Side-chain changes in a minibinder directed at CheW

The binder covered a surface of the chemotaxis protein CheW from Cytophagales that was formed mainly by β-strands, where valines and alanines lay among charged, mostly acidic side chains. The starting design, a helical minibinder of 91 residues, met this surface with its first and third helices. All structures and outcomes described here were computed, and none was tested experimentally.

Target sequence: METASVSGAYLTFLLGDEKFAVHVDNVQEVVELNQITKVPNTPDYMLGIINLRGRVLPLLDTRLKLGLPAGERTSKNRILILEIAEADEKTIQIGAIVDVAREVVEINMQQIQKPADIDSYRHSTPVTGIVNNQGDITMIIDINKVFSTADISIVNEF

Starting binder sequence: MSEEERRRILEEYKRFFKEAQRAFHELVRAYREIMGDNLDEEFFEILREYDIIVRDFNNAIKARDVESAMQILITFFALVRKLARKVKRNQ

Predicted starting complex, target first:
Amino acid sequence: METASVSGAYLTFLLGDEKFAVHVDNVQEVVELNQITKVPNTPDYMLGIINLRGRVLPLLDTRLKLGLPAGERTSKNRILILEIAEADEKTIQIGAIVDVAREVVEINMQQIQKPADIDSYRHSTPVTGIVNNQGDITMIIDINKVFSTADISIVNEF
Amino acid sequence: MSEEERRRILEEYKRFFKEAQRAFHELVRAYREIMGDNLDEEFFEILREYDIIVRDFNNAIKARDVESAMQILITFFALVRKLARKVKRNQ
Repeated sequence: METASVSGAYLTFLLGDEKFAVHVDNVQEVVELNQITKVPNTPDYMLGIINLRGRVLPLLDTRLKLGLPAGERTSKNRILILEIAEADEKTIQIGAIVDVAREVVEINMQQIQKPADIDSYRHSTPVTGIVNNQGDITMIIDINKVFSTADISIVNEF
Repeated sequence: MSEEERRRILEEYKRFFKEAQRAFHELVRAYREIMGDNLDEEFFEILREYDIIVRDFNNAIKARDVESAMQILITFFALVRKLARKVKRNQ
């Protein structure tokens, strides 16, 4: 099922100067950055763990998962609490840091342009659509193509 | 952010909230109809969370706090989906 071609409410956010959108169905909460407990010997995109009201969640760097440079932490950083699919119809929650959580907007299917020549990418790309509003480009992403349960199974072994 | 843009965004969030509220109430009615006297604790927790969300959203709107309103709205969408899944499982 391709969710990126669906009309509906989207949460927009920034990674650096680039604007992205994710369907709100993928987002459980948007919270402020709090204390991160570093986990040794993990990939650079695995920032550590956070405590969200008694629940311990892995915190991943969205910028690094998308091949963008990590930035300095600021008071504008937010954590998107995402539900990603796991085996046996279960889901798990992860935290994904972003540079700015911007706004919820309605995006209609007619506004969404599919990336040209998807078959030219040998790997599944997380960008599934583009909205161009008079030069203001927003890249729609499929969060399940950015993050996977493999990203957090390494932390569980330590 | 300009005052005009803030007003536009807050009005849009009120619209989203009202639509989500209508969906939530329809789901509550559906769940009560399906379950009759067998309402579970998780359902009551959802109703309590809803009351908090309504209060907090109204306060954010009164304060003209766009970011808080956005965060509450996202949490409300998630609560509506949680109830929708409950209804679907029990049909």

Each variant was made from, and compared with, the best design so far, termed the reference. All changes were in the binder.

1. Phe16Leu/Ile74Val shortened two hydrophobic residues. Phe16, in helix 1, had rested on target Ala9 and Val104 to Glu106, and Ile74, in helix 3, on target Val24, Val27, Glu29, Val30 and Val104. Predicted affinity increased, and the variant became the reference. Of those partners, Leu16 kept Glu106, and Val74 kept Val27, Glu29 and Val30, while binder Met70 gained target Leu11. Smaller side chains may have let the helices settle better, although neither change was tested alone.

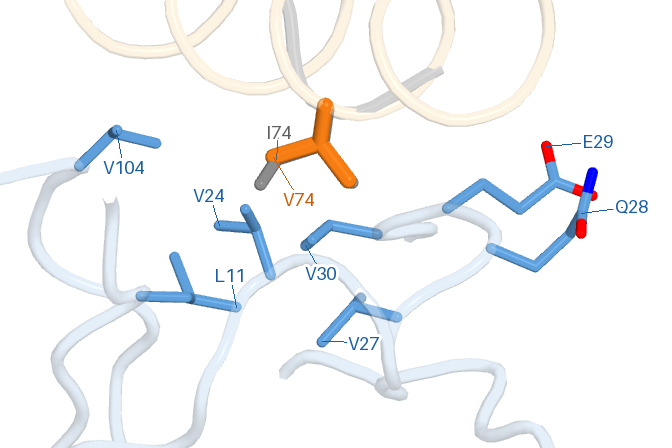
Ile74Val, with the old side chain in gray, the new one in orange and target residues, including Val27, Glu29 and Val30, in blue. Here and below, any dashes link polar atoms that lie close in one sampled model; the text counts only contacts that most of the models share.

2. Glu67Thr/Val74Ser altered helix 3, where Glu67 had formed a salt bridge with target Arg78 and Val74 had lain against target Val27, Glu29 and Val30. Computed binding went down sharply. The binder could not be placed reliably, perhaps because it had lost both a charge pair and a nonpolar contact.

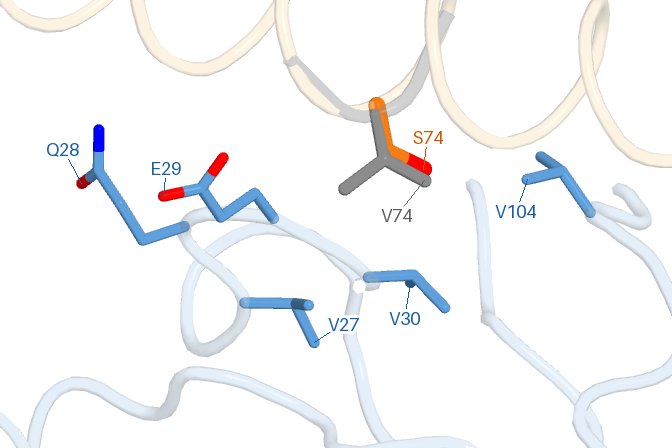
Val74Ser, overlaid on the reference pose, near target Val27, Glu29 and Val30.

3. Phe77Trp enlarged a helix 3 ring that had touched target Val24. The variant was predicted to bind more weakly. Trp77 reached target Ala9 and Val104 as well, but binder Leu73 lost its contact with Val104, suggesting that the indole crowded its neighbour.

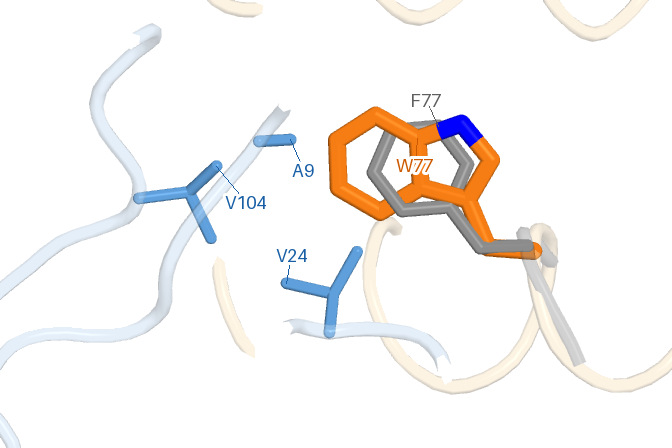
Phe77Trp beside target Ala9, Val24 and Val104.

4. Ala78Gly removed a helix 3 methyl group that had sat against target Gln28. Predicted binding was greatly reduced. Gly78 only grazed Gln28, although binder Arg85 gained a salt bridge with target Glu83. Lost packing and the tendency of glycine to destabilize helices may both have contributed.

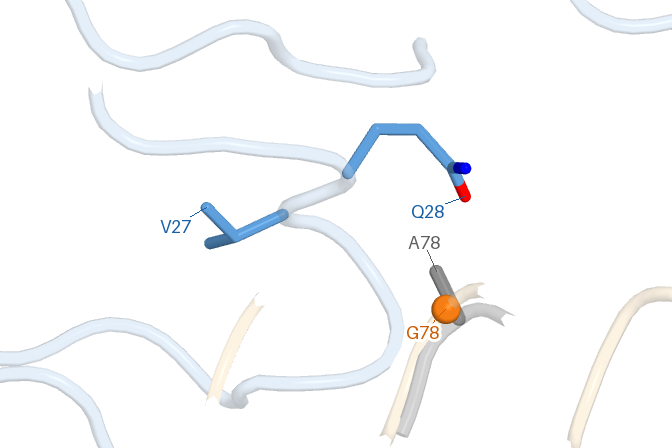
Ala78Gly beside target Val27 and Gln28.

5. Glu67Ser/Thr75Ile replaced the partner of target Arg78 and a helix 3 threonine that had just brushed target Gln28 and Glu29. Predicted affinity decreased markedly. Ser67 held no stable contact, Ile75 remained peripheral, and binder Met70 left target Leu11. The missing salt bridge was a plausible cause, but the bulkier isoleucine could not be excluded.

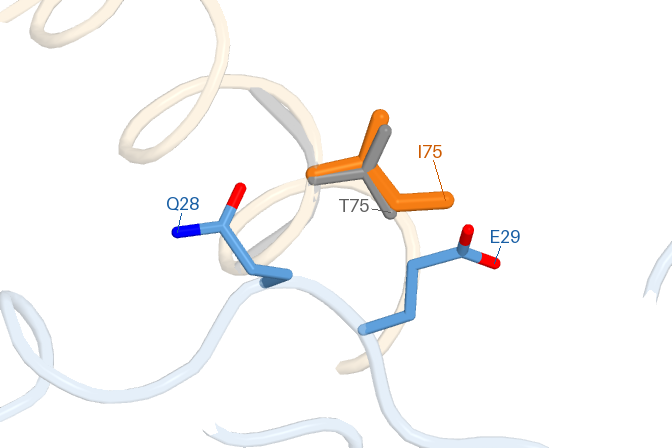
Thr75Ile near target Gln28 and Glu29.

6. Glu67Arg/Ala78Lys put positive charges at the positions that had contacted target Arg78 and Gln28, respectively. The pair was predicted to impair binding severely, and no dependable arrangement of the complex emerged. Arg67 may have repelled the target arginine, and lysine may have been too long for the space alanine had occupied.

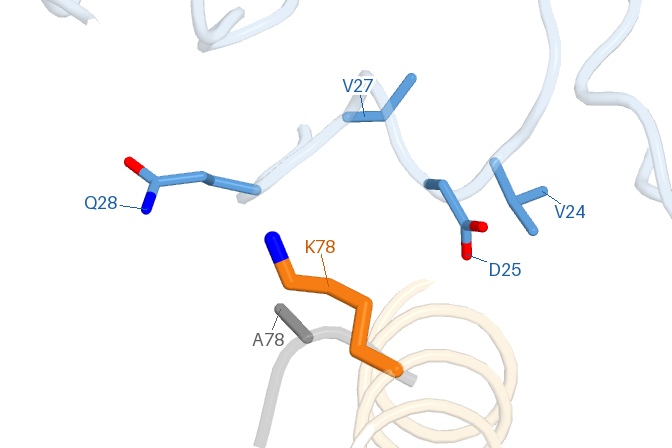
Ala78Lys with target Val24, Asp25, Val27 and Gln28.

7. Gln71Arg/Phe77Tyr changed helix 3 residues that had leaned on target Val30 and Val24, respectively. Computed binding went up, and both changes were carried forward. Arg71 kept the Val30 contact, hydrogen-bonded to that residue's backbone and formed a salt bridge with target Glu32, despite lying near target Arg78. Tyr77 added target Ala9, and binder Arg85 paired with target Glu83. The new polar contacts of Arg71 probably outweighed the nearby like charge, though this variant did not separate the two changes.

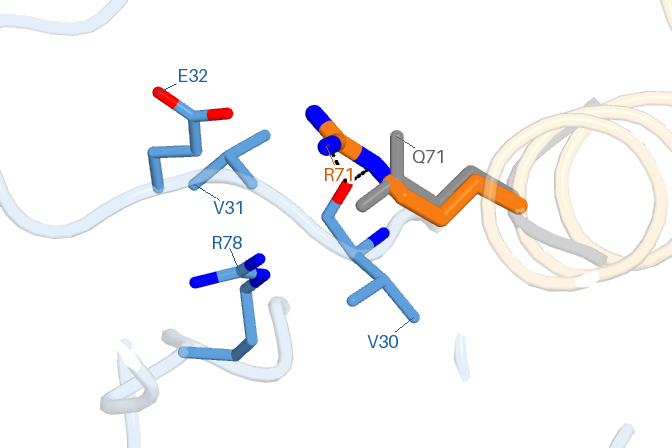
Gln71Arg with target Val30, Val31, Glu32 and Arg78.

8. Val66Ala/Tyr77Phe trimmed a helix 3 residue with no persistent target contact and removed the hydroxyl from the ring on target Ala9 and Val24. Predicted binding was essentially unchanged, and the reference was kept. Phe77 touched only Val24. The hydroxyl therefore seemed dispensable, pointing to Arg71 as the likelier source of the preceding gain.

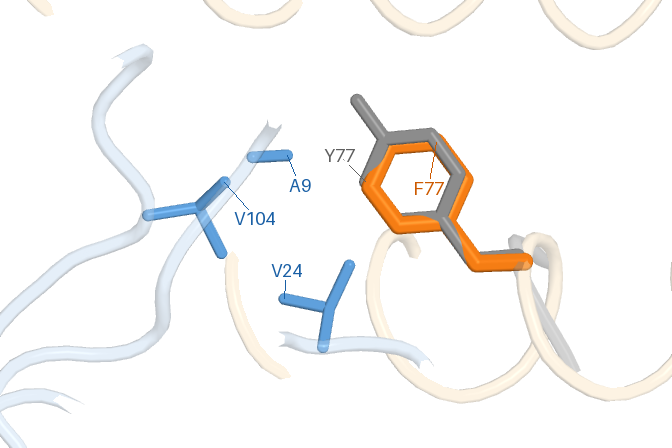
Tyr77Phe beside target Ala9, Val24 and Val104.

9. Tyr13Phe/Arg15Leu altered helix 1, where Tyr13 had packed against target Val104 and hydrogen-bonded to its backbone, and Arg15 had paired with target Glu106. A large decrease in predicted affinity followed. Phe13 touched target Glu103 and Val104 without the hydrogen bond, Leu15 made no lasting contact, and binder Leu16 shifted from target Glu106 to Val104. Added packing apparently could not replace the two polar links, whose separate worth remained unknown.

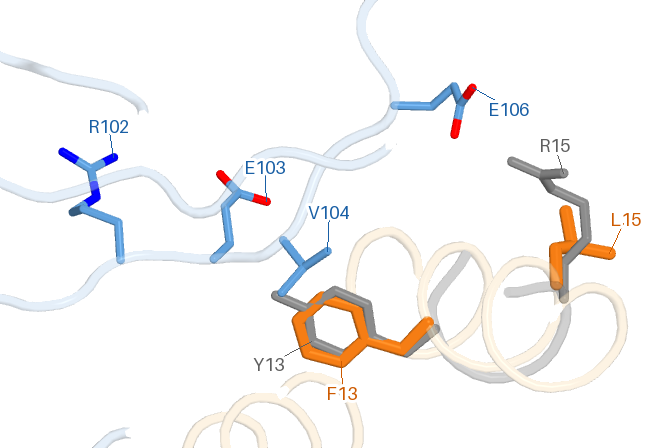
Tyr13Phe/Arg15Leu with target Arg102, Glu103, Val104 and Glu106.

10. Arg85Ala removed the side chain near the end of helix 3 that had paired with target Glu83. Computed binding stayed about level, and the reference stood. Ala85 had no consistent partner, so the salt bridge seemed to contribute little, as is common for charge pairs exposed to water.

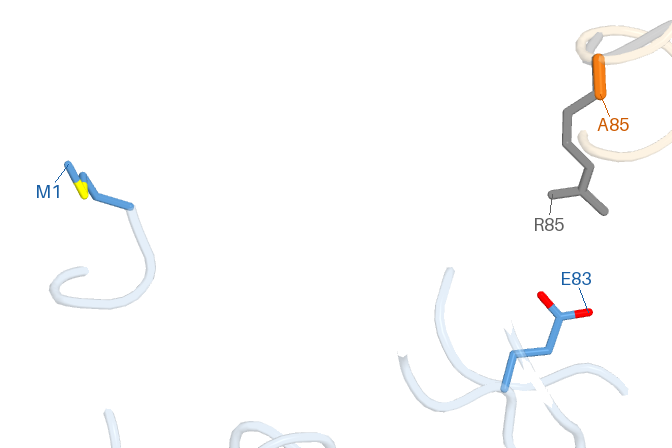
Arg85Ala with target Met1 and Glu83.

11. Glu12Asp/Arg81Phe changed both contacting helices. Glu12 had lain near the like charge of target Glu106, while Arg81 had hydrogen-bonded to the backbone of target Val24, Asp25 and Val27, also meeting Asp25 through packing and a salt bridge. The variant was predicted to bind far more weakly, and its position on the target was uncertain. Phenylalanine could supply none of those polar interactions, making it the likelier cause.

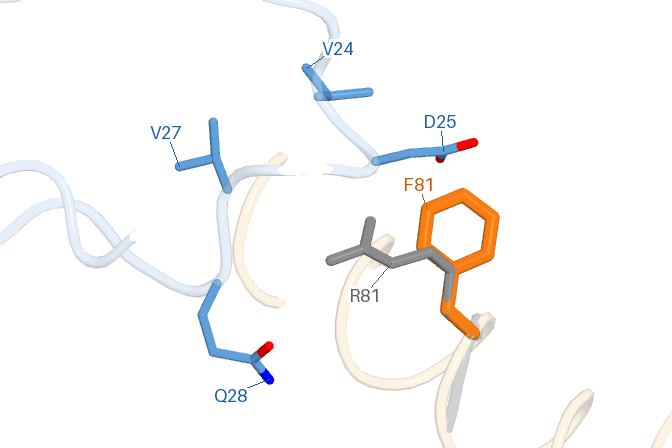
Arg81Phe, overlaid on the reference pose, near target Val24, Asp25 and Val27.

12. Arg81Val replaced only that arginine, the partner of target Asp25 and the adjoining backbone. Predicted affinity again decreased steeply, with no reliable placement of the binder. This single change suggested that the site depended on the reach, charge and hydrogen-bond donors of arginine.

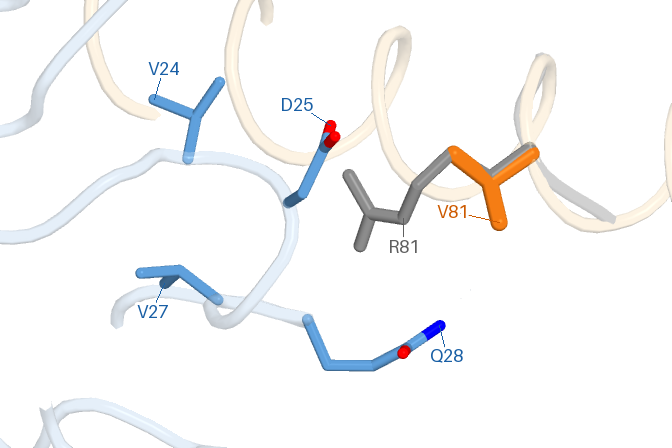
Arg81Val, overlaid on the reference pose, near target Val24, Asp25 and Val27.

13. Glu67Ser/Arg71Lys exchanged the partner of target Arg78 and the arginine that had engaged target Val30 and Glu32. Predicted binding was reduced. Ser67 scarcely reached target Arg78, and Lys71 kept the packing and salt bridge but lost the backbone hydrogen bond. Either loss could have been responsible.

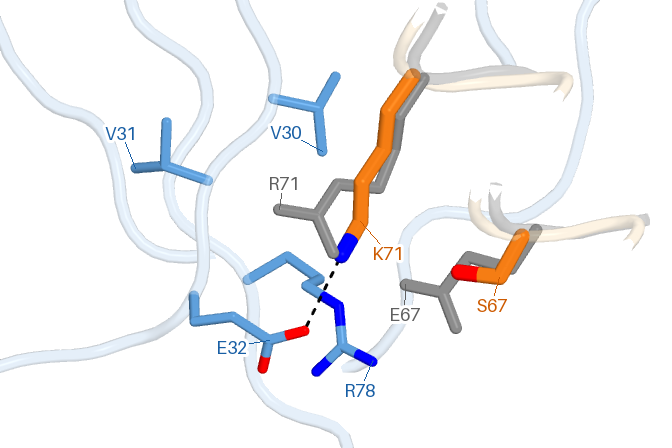
Glu67Ser/Arg71Lys with target Val30, Glu32 and Arg78.

14. Val74Ser/Tyr77Phe changed the valine on target Val27, Glu29 and Val30 and the ring on target Ala9 and Val24. Computed binding went down greatly, and the complex could not be modelled with confidence. Because Phe77 had been tolerated in variant 8, the probable cause was Ser74, a polar residue facing target valines.

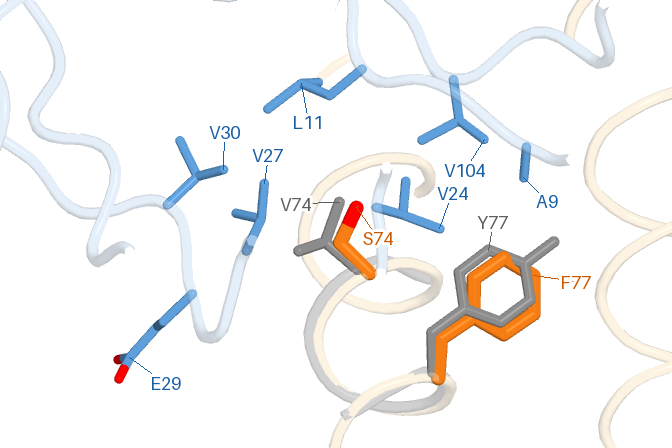
Val74Ser/Tyr77Phe, overlaid on the reference pose, near target Ala9, Val24, Val27 and Val30.

15. Glu12Arg reversed the helix 1 charge that had sat close to target Glu106. This variant was predicted to bind more tightly and became the reference. Arg12 formed a salt bridge with target Glu103, hydrogen-bonded to the backbone of target Val104 and lay against target Val105. The gain probably came from exchanging repulsion for favorable contacts along this acidic strand.

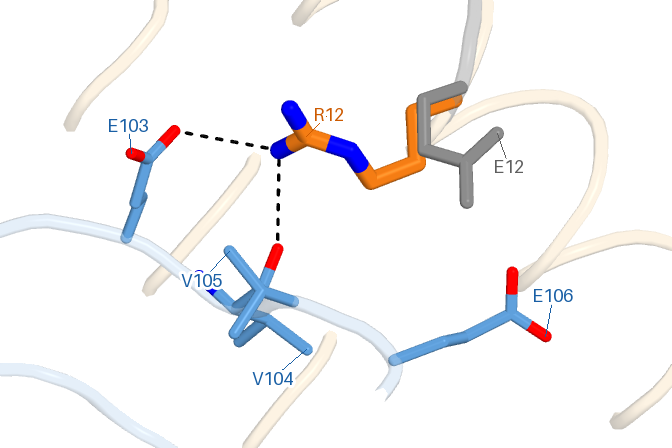
Glu12Arg with target Glu103, Val104, Val105 and Glu106.

16. Leu16Gln/Leu73Phe replaced leucines in helices 1 and 3 that had contacted target Glu106 and Val104, respectively. The changes were predicted to impair binding and were not kept. Phe73 stayed on Val104 and binder Ile9 gained target Glu103, but Gln16 hardly met Glu106, and binder Arg15 lost its salt bridge there. Either change may have shifted helix 1 along the strand.

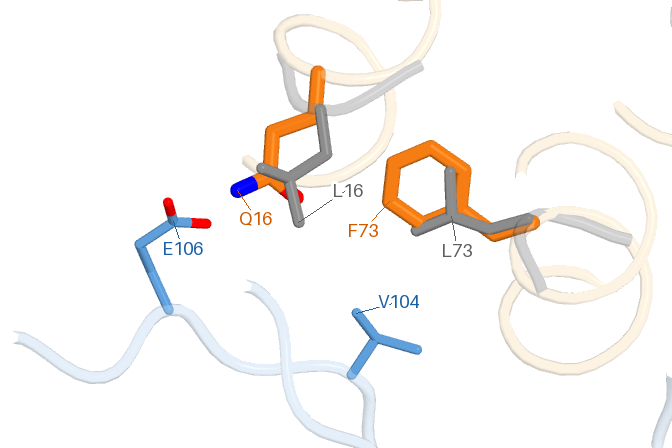
Leu16Gln/Leu73Phe with target Val104 and Glu106.

The best design overall was variant 15, which carried Glu12Arg/Phe16Leu/Gln71Arg/Ile74Val/Phe77Tyr. Its predicted affinity was much higher than that of the starting design, and its interface was modelled with confidence.

Final binder sequence: MSEEERRRILERYKRLFKEAQRAFHELVRAYREIMGDNLDEEFFEILREYDIIVRDFNNAIKARDVESAMRILVTFYALVRKLARKVKRNQ

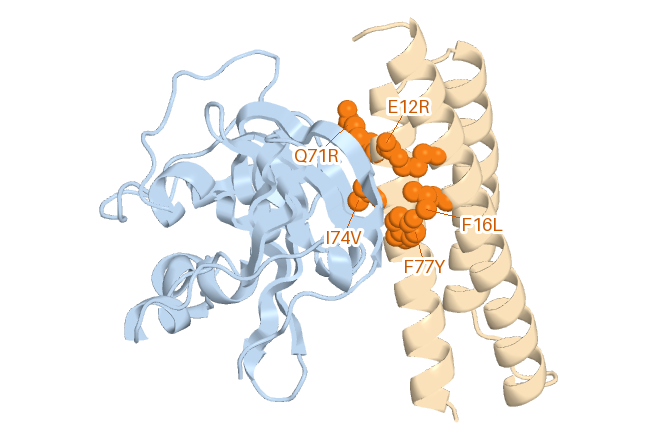
The final complex, with the target in pale blue, the binder in pale orange and side chains that differ from the start as orange spheres.

The predictions favored a binder whose long, basic side chains reached both the acidic residues and the backbone of the target. Arg81 did so at target Asp25 and Arg12 at target Glu103 and Val104, each supported by a single change, and Arg71 probably did likewise at target Glu32 and Val30. Paired changes also argued, less directly, for keeping binder Tyr13 on the backbone of target Val104, Arg15 opposite target Glu106 and Glu67 opposite target Arg78.

Between these polar contacts, the predictions favored nonpolar binder residues of moderate size: valine at 74, alanine at 78, phenylalanine or tyrosine at 77 and, tentatively, leucine at 16 and 73. They disfavored tryptophan at 77, glycine at 78 and hydrophobic replacements for Arg81, as well as the paired changes that introduced serine at 74 or lysine at 78. The salt bridge from binder Arg85 appeared optional.